# Antibody Fv replacements against Apilactobacillus acylphosphatase

Target, acylphosphatase from Apilactobacillus: MSNKSINVIVKGIVQGVGYRVTVKRIANELNIVGTVQNLKNGNVKIVAAGNSNKIEKFITLIKNNPTPFSKVDDISIESNYQNNNKYSDFKIII

Starting Fv: VH: EVQLVQSGAEVKKPGASVKVSCKASGYTFTSHPIHWVRQAPGQGLEWIGGIAIILDITVYRRKFQGRVTMTADTSTSTVYMELSSLRSEDTAVYYCARMAGGDFIDVWGQGTLVTVSS VL: DVQVTQSPSSLSASVGDRVTITCRSSQSHYHSDGGNVLSWYLHKPGKAPQLLIYEASTRASGVPDRFSGSGSGTDFTLTISSLQPEDFATYYCMQFDYVRITFGQGTKVEIK

Predicted complex (target, then binder):
């Protein structure tokens, strides 16, 4: 069993469309901890840590237009091992 | 200045339809979803549905499914809400509302009174 | 579907009073106390609703300092620290989930 931690930048129609709340719901269902926040440039930043298999499923779900009003145009994913023990839950942050 | 300006009051008989317009100005029309909310006399605010204009996708509250249609005309920056098979309980002030990036309504139209009476 | 319950449904208060209105989700589907997407609106007869607080605790531009929001998870509070005559209105919380909007039932604040 391995843990994985990622930083994600999501581009597209991802603000004002229920994306952050839906990301949080998906993370909770997959026992993933971290954060999601809107960026001023219109993108969404996600920090996610959890079981490697669950993280891979999380990535698939968040990039495949998880709400009817959202459209993910591009996703940038970077491993970040320094965040593995930083979080105990998943939060929307401002 | 961001504004949503709605069409004027309507008086309708039961069984008719009403089409309310909402003209947007002061921003890129397709960049924000538009939602419709109503308030019947003595009642609270009630969400009807919303439209993601750039995607041409609508979501309606189940109660209104089959009676409501929301459309957008990008050439005039106008959203429309049409409610059919009107009943007396559809008497309400209808608001269009712009969704901000933080998932809250930041701009409201002035409201359109629709009265359904025999 | 998420249900949102406001309390109280109405109240009477004097100018200068501290008023507290609560908003609670009827379902707890969150595992954390992270910021929820919840907003507060003021509605006066004959006017469009007016945004007061967004993202649970951020005051909208032009809203007086006496209005504040707090809370997380399923429980949220709007506080008016010193009620003014212009604050008589009905107040609504709004939760946005998925692409759906849910309003609380409203709280009518009446000035004695």

In the starting complex, VH CDR3 met the target's Gly16 to Gly18 loop, along with Arg20 and Asn38. VH CDR1, VH CDR2 and VL CDR3 surrounded Pro68 and Phe69 on a second loop, while VL CDR1 lay against the helix bearing Val21 and Asn28.

All structures and binding effects here are a prediction model's estimates, not measurements. Numbering is sequential along each chain. Binder residues carry VH or VL; all others are the target's.

## VH G102R with VL Y30R and Y98R

The VH Gly102 backbone hydrogen-bonded to Arg20, VL Tyr30 grazed Val21 and Asn28, and VL Tyr98 rested on Thr67 and Pro68. The mutant was predicted to be a far worse binder than the starting design, which stayed the current lead. No reliable complex emerged. Three arginines may have been repelled by a helix carrying Arg20, Lys24 and Arg25, though none could be blamed individually.

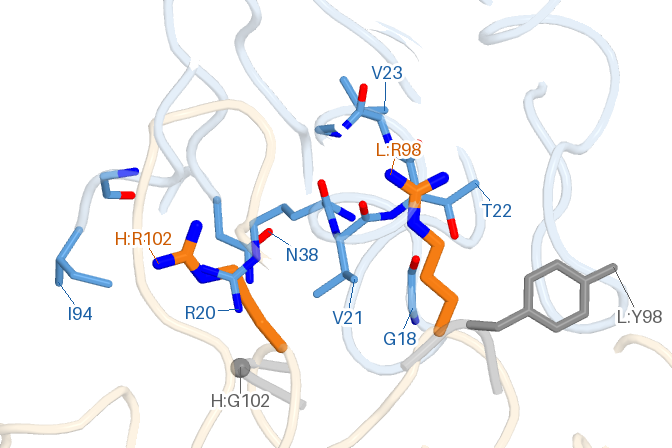
VL Y98R and VH G102R overlaid on the earlier pose near Arg20 and Arg25, with old side chains gray, new ones orange and target residues blue. These views use one predicted model apiece and draw its polar contacts as dashes; the discussion ignores those that don't recur across predictions.

## VH L55D

VH Leu55, in CDR2, lay against Ile13, Phe69 and Lys71. With aspartate installed, the mutant was modelled as a superior binder and became the current lead. VH Asp55 only brushed Ser70 and Lys71, but VH Ile54 gained Lys71, VH Pro33 gained Val17 and VL Phe96 gained Gly16, while VL Val37 lost its packing on Val21. Attraction to the lysine, or this wider resettling, may have helped in this background.

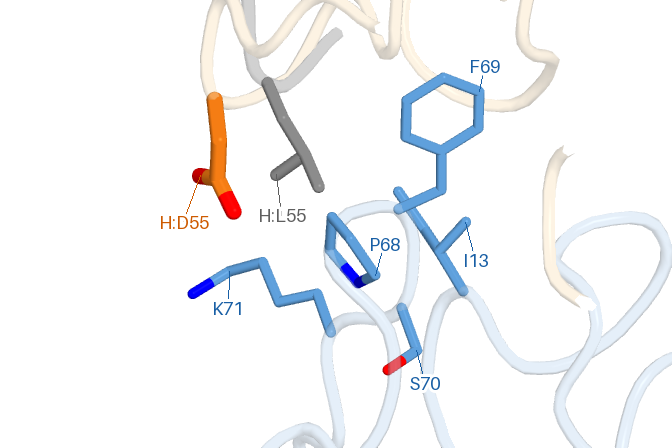
VH L55D beside Ile13, Phe69, Ser70 and Lys71.

## VL Y98D

VL Tyr98, in CDR3, covered Thr67 and Pro68 and shared a backbone hydrogen bond with Gly18. When aspartate was introduced, the computed complex was weaker, and the replacement was dropped. Only the Pro68 contact survived. A short, charged side chain probably made a poor cover for this largely nonpolar patch.

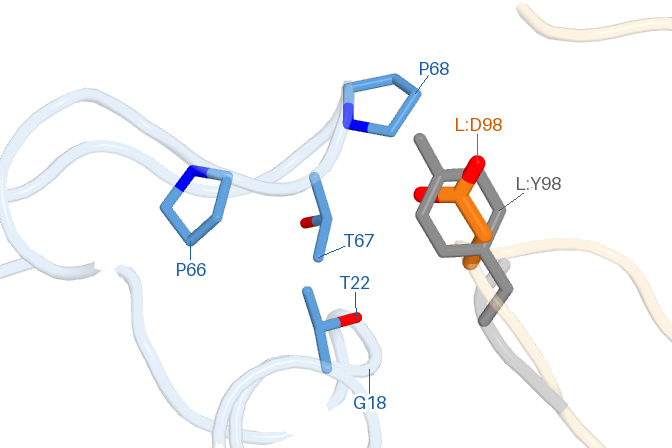
VL Y98D near Gly18, Thr67 and Pro68.

## VH A100N

VH Ala100, in CDR3, made only glancing contact with Gly16. The replacement greatly weakened predicted binding and was discarded. The mutant could not be placed with confidence. So slight a contact did not explain the loss; perhaps asparagine disturbed the shape of CDR3.

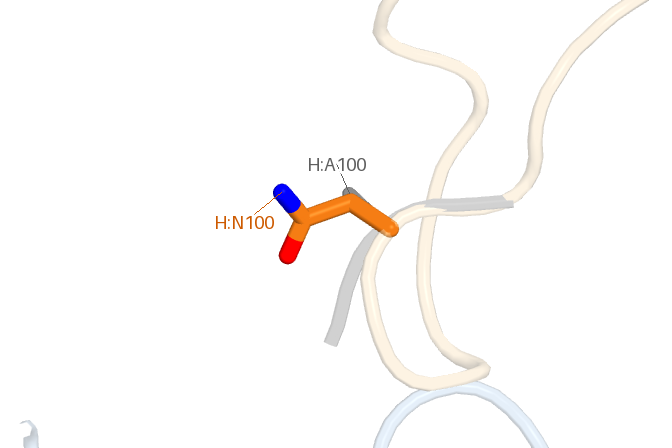
VH A100N overlaid on the earlier pose, with no target residue close enough to draw.

## VH D103W with VL D33Y and G35M

VH Asp103, in CDR3, hydrogen-bonded to the Gly16 backbone and formed a salt bridge with Arg20. In CDR1, VL Asp33 paired with Lys24, and VL Gly35 had no stable contact. The predicted outcome was a steep decline, and the current lead stood. No dependable pose was found. Exchanging two paired carboxylates for bulky rings was a plausible cause, although the replacements were not separated.

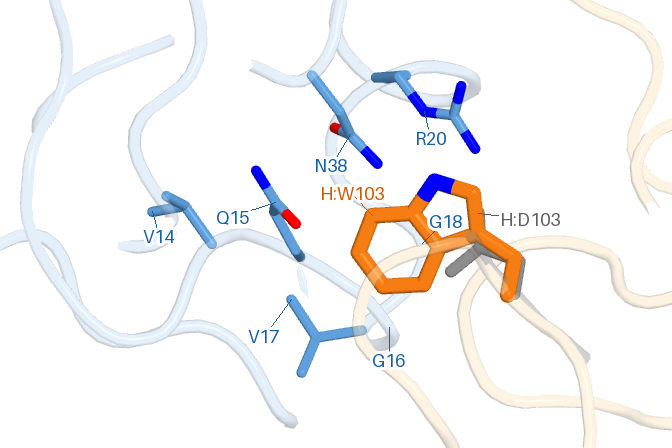
VH D103W overlaid on the earlier pose near Gly16, Val17, Gly18 and Arg20.

## VH A52G and I57L with VL Y98T

In CDR2, VH Ala52 touched Phe69, and VH Ile57 touched Pro68 and Phe69. VL Tyr98 engaged Gly18, Thr67 and Pro68. Predicted binding after these replacements was about unchanged, and none was kept. All three new residues made only light contacts. VH Val59 gained Pro68, while VL Tyr30 lost Arg25 and VL Phe96 lost Gly16. The thinner packing did not explain the even result.

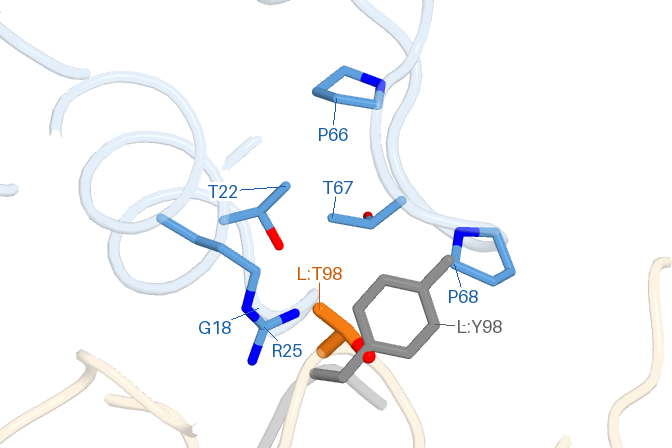
VL Y98T among Gly18, Thr22, Arg25, Thr67 and Pro68.

## VH I57L with VL Y30H

VH Ile57 sat against Pro68 and Phe69, and VL Tyr30, in CDR1, leaned on Arg25. This mutant was computed to be a worse binder than the current lead and was set aside. The leucine merely skimmed its partners, and the histidine found no lasting contact. Either loss of packing could have been responsible.

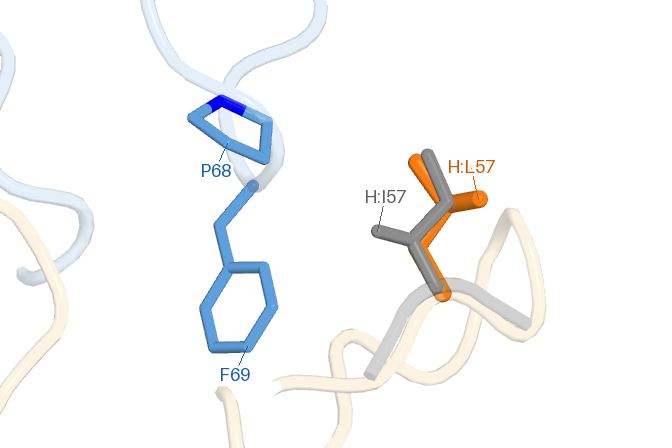
VH I57L beside Pro68 and Phe69.

## VL S32Y and N36A

Neither VL Ser32 nor VL Asn36, both in CDR1, touched the target consistently. With both replacements installed, the mutant was predicted to be superior and became the current lead. VL Ala36 settled against Ile92, while VL Tyr32 had no steady partner. VH Asp103 gained a hydrogen bond to the Gly18 backbone, though VL Tyr30 lost Arg25 and VL Phe96 lost Gly16. A methyl group plausibly suited nonpolar Ile92, but the credit belonged to the pair.

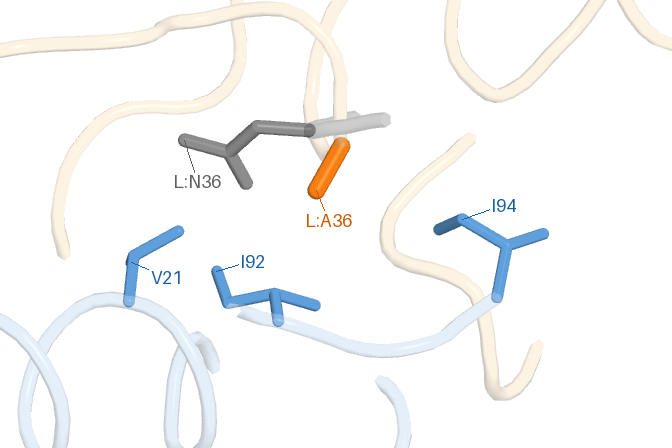
VL N36A near Val21, Ile92 and Ile94.

## VH M99I with VL A36N and V99A

VH Met99 grazed Gly16, VL Ala36 touched Ile92, and VL Val99, in CDR3, met Pro68 and Phe69. When the replacements were introduced, the modelled complex was about as tight as before, so the current lead remained. VH Ile99 packed against Gly16, VL Asn36 met Ile94, and VL Ala99 kept both partners. Among other shifts, VL Asp33 gained a salt bridge to Lys24 as VH Asp103 lost its bridge to Arg20. Gains and losses may have cancelled.

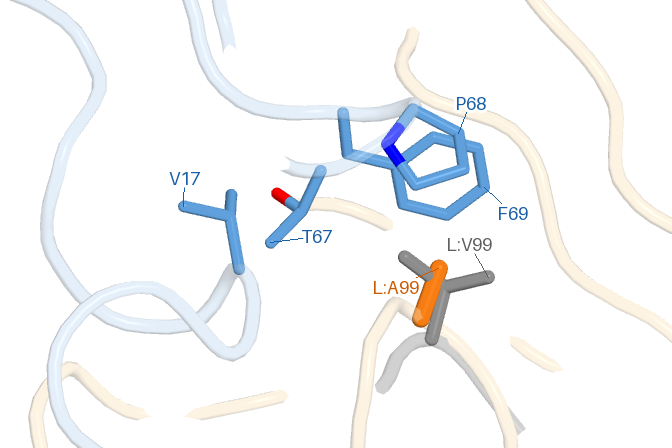
VL V99A near Val17, Pro68 and Phe69.

## VH P33V and G101K with VL V99A

VH Pro33, in CDR1, touched Val17 and Phe69. The VH Gly101 backbone, in CDR3, hydrogen-bonded to Gly16 and Asn38, and VL Val99 met Pro68 and Phe69. Together the replacements improved predicted binding, and all were carried forward.

VH Lys101 preserved the backbone bonds and added packing against Gln15. VH Val33 retained Phe69, and VL Ala99 retained both contacts. Elsewhere, VH Val59 reached Pro68 and VL His29 reached Arg25, while VH Ile54 left Lys71. Laying lysine's long chain along Gln15 may have helped, but its contribution was not isolated.

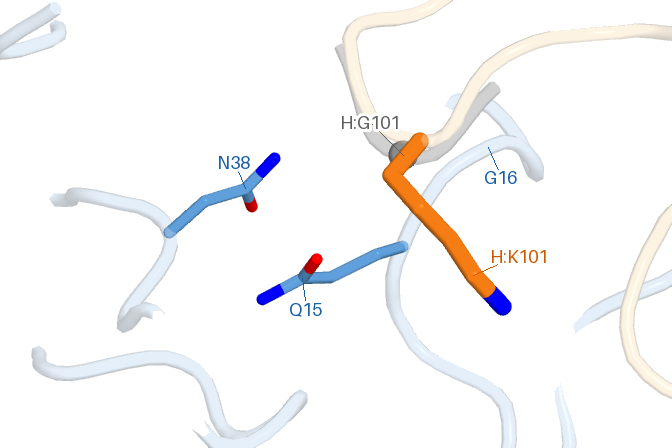
VH G101K beside Gln15, Gly16 and Asn38.

## VH K101L and D103H

VH Lys101 engaged Gln15, Gly16 and Asn38. VH Asp103 hydrogen-bonded to the backbone of Gly16, Val17 and Gly18 and paired with Arg20. The computed outcome was a large decline, and the mutant was rejected. Its placement was uncertain. Histidine probably could not substitute for a carboxylate held between backbone amides and an arginine, although the leucine may also have contributed.

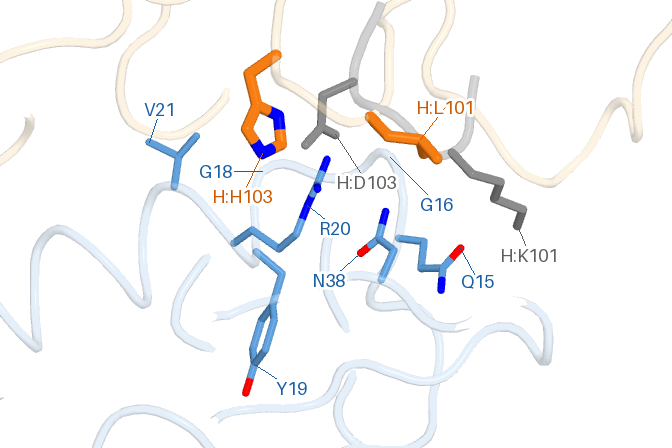
VH D103H and K101L near Gln15, Gly16, Gly18, Arg20 and Asn38.

## VH I51K and K101T with VL A36L

VH Ile51, in CDR2, scarcely reached Phe69. VH Lys101 lay along Gln15, and VL Ala36 touched Ile92. Predicted binding after these replacements was reduced, and the current lead was retained. VH Lys51 stayed marginal, VH Thr101 kept the lysine's contacts, and VL Leu36 added Ile94. However, VH Gly102 lost its hydrogen bond to Arg20, and VH Asp103 lost its hold on Gly16. The combination may have loosened VH CDR3.

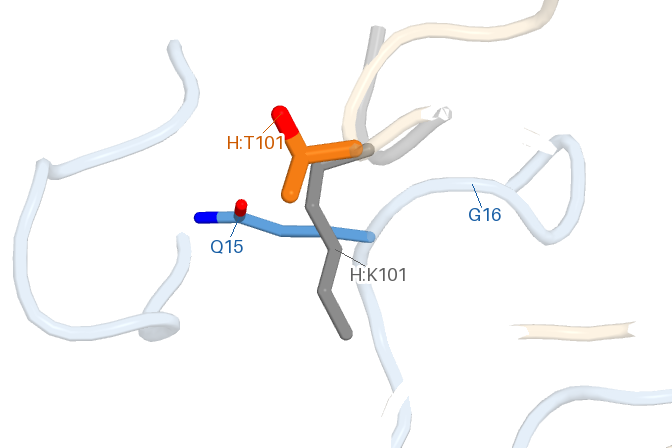
VH K101T beside Gln15 and Gly16.

## VH V33W

VH Val33 rested against Phe69. With tryptophan installed, the mutant was expected to be a far inferior binder and was not pursued. It yielded no trustworthy complex. Since proline and valine had both fitted here, the large indole probably lacked room.

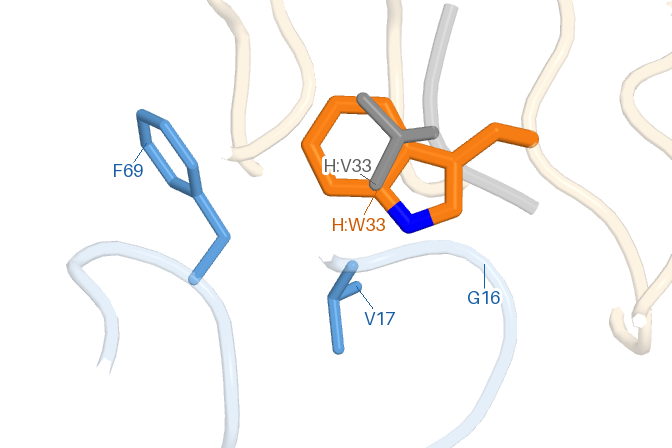
VH V33W near Gly16, Val17 and Phe69.

## VL Y30L

In the current lead, VL Tyr30 lay against Asn28. When leucine was introduced, predicted affinity was essentially no different, and tyrosine was retained. The leucine only brushed Asn28, while VL Asp33 gained a salt bridge with Lys24. The ring seemed dispensable in this background, perhaps because that bridge compensated.

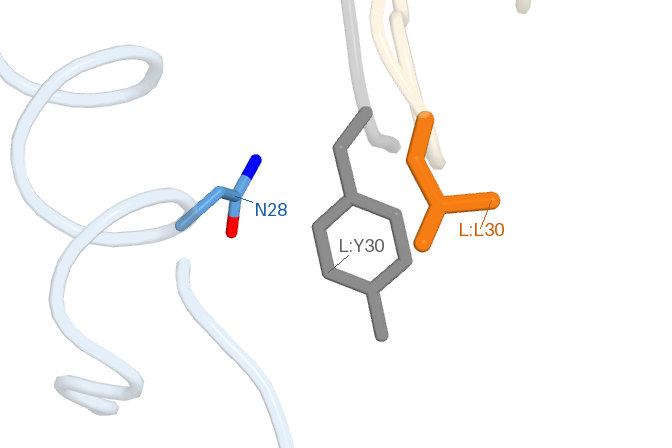
VL Y30L beside Asn28.

## VH I57L and K101L

VH Ile57 touched Phe69, while VH Lys101 packed against Gln15 and bonded through its backbone to Gly16 and Asn38. The pair weakened modelled binding and was dropped. Both leucines kept the same partners, so the contacts offered no explanation. VH I57L had now appeared in one neutral and two poorer mutants, always with other replacements, leaving its own effect unresolved.

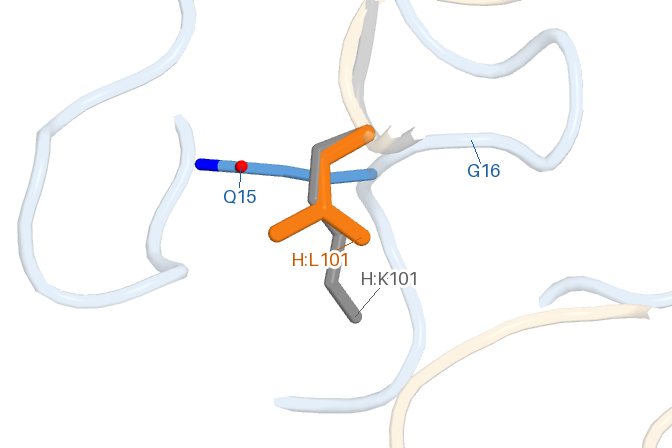
VH K101L beside Gln15 and Gly16.

## VH D55L

VH Asp55 lightly touched Lys71, and this replacement restored the starting leucine. The predicted outcome was an improvement, making the mutant the current lead. VH Leu55 again packed against Ile13, Phe69 and Lys71, while VH Ile54 lost Ile13 and VL His29 lost Arg25. Because the opposite replacement had helped earlier, the preference apparently depended on context. The intervening replacements may have positioned CDR2 to profit more from nonpolar packing.

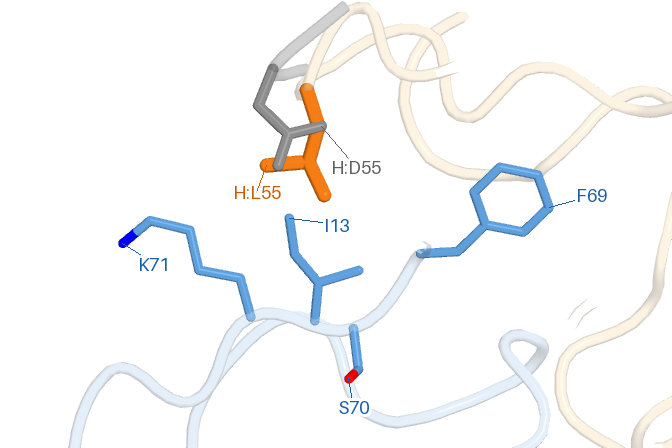
VH D55L among Ile13, Phe69, Ser70 and Lys71.

## VL V37T

VL Val37, in CDR1, made faint contact with Arg20 and Val21. Computed binding after the replacement was reduced, so valine stayed. The threonine packed against Val21 and VH Ile54 regained Ile13, but VH Leu55 lost Phe69. As the two side chains are similar in size, the cost may have come from placing a hydroxyl beside nonpolar Val21.

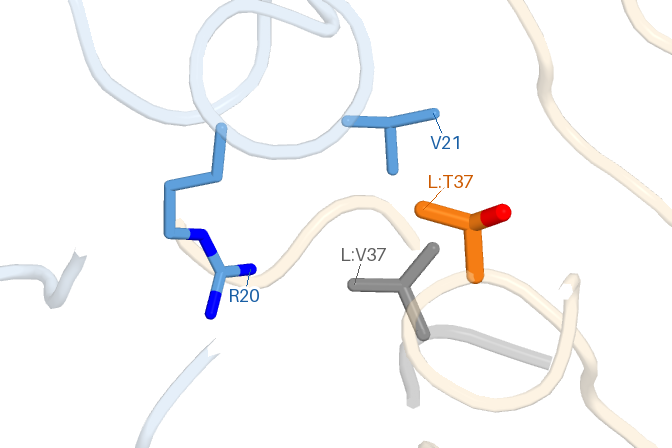
VL V37T beside Arg20 and Val21.

## VH D103R

VH Asp103 touched Gly16, hydrogen-bonded to the Val17 and Gly18 backbone, and paired with Arg20. The mutant was predicted to be a far worse binder than the current lead and was discarded. No convincing pose remained. Arginine probably failed by setting a long, positive side chain against Arg20 and backbone amides suited to an anion. This agreed with the tryptophan and histidine mutants, and here the position was changed alone.

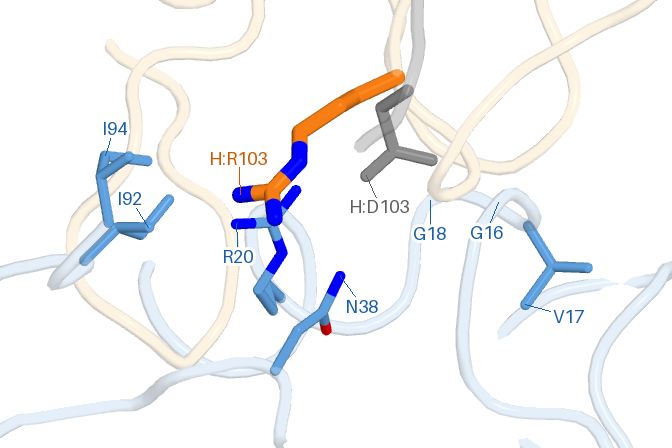
VH D103R overlaid on the earlier pose near Gly16, Val17, Gly18 and Arg20.

## The resulting design and the target's preferences

The best design was the VH D55L mutant, which differed from the start by VH P33V and G101K and VL S32Y, N36A and V99A. It was predicted to bind far better than the starting Fv, with a confidently modelled interface.

Final Fv: VH: EVQLVQSGAEVKKPGASVKVSCKASGYTFTSHVIHWVRQAPGQGLEWIGGIAIILDITVYRRKFQGRVTMTADTSTSTVYMELSSLRSEDTAVYYCARMAKGDFIDVWGQGTLVTVSS VL: DVQVTQSPSSLSASVGDRVTITCRSSQSHYHYDGGAVLSWYLHKPGKAPQLLIYEASTRASGVPDRFSGSGSGTDFTLTISSLQPEDFATYYCMQFDYARITFGQGTKVEIK

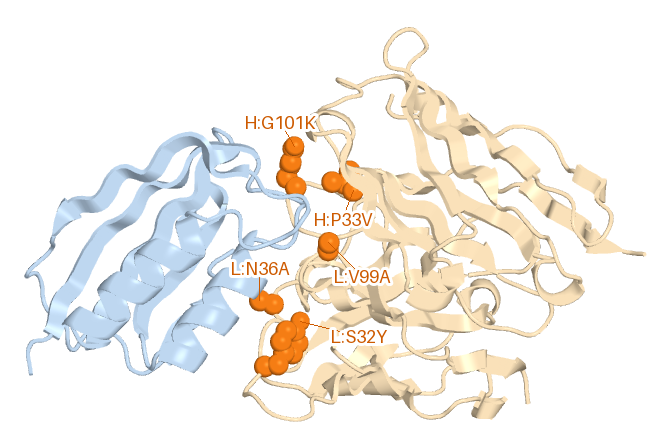
The whole final complex, with the target pale blue, the binder pale orange and side chains that differ from the start as orange spheres.

Above all, the predictions favored aspartate at VH 103, facing the Gly16 to Gly18 backbone and Arg20. Beside it, they favored small VH Ala100 and backbone hydrogen bonds from VH Lys101 and VH Gly102, with the lysine also covering Gln15.

Around Pro68 and Phe69, they favored a nonpolar cradle of VH Val33, VH Ala52, VH Ile57, VH Val59, VL Tyr98 and VL Ala99, joined by VH Leu55 in the final background. Elsewhere, VL Phe96 covered Val17 and Gly18, and VL Ala36 met Ile92. Helix contacts were more changeable, ending with VL Tyr32 on Val21, VL Asp33 on Lys24, and VL Tyr30 and VL Asp97 on Arg25.

The predictions argued against losing the VH 103 carboxylate, and against tryptophan at VH 33, asparagine at VH 100, aspartate at VL 98 and threonine at VL 37. Adding several arginines near the basic helix was also disfavored. Every retained replacement arrived in a group, so the support was for those combinations rather than for any single member.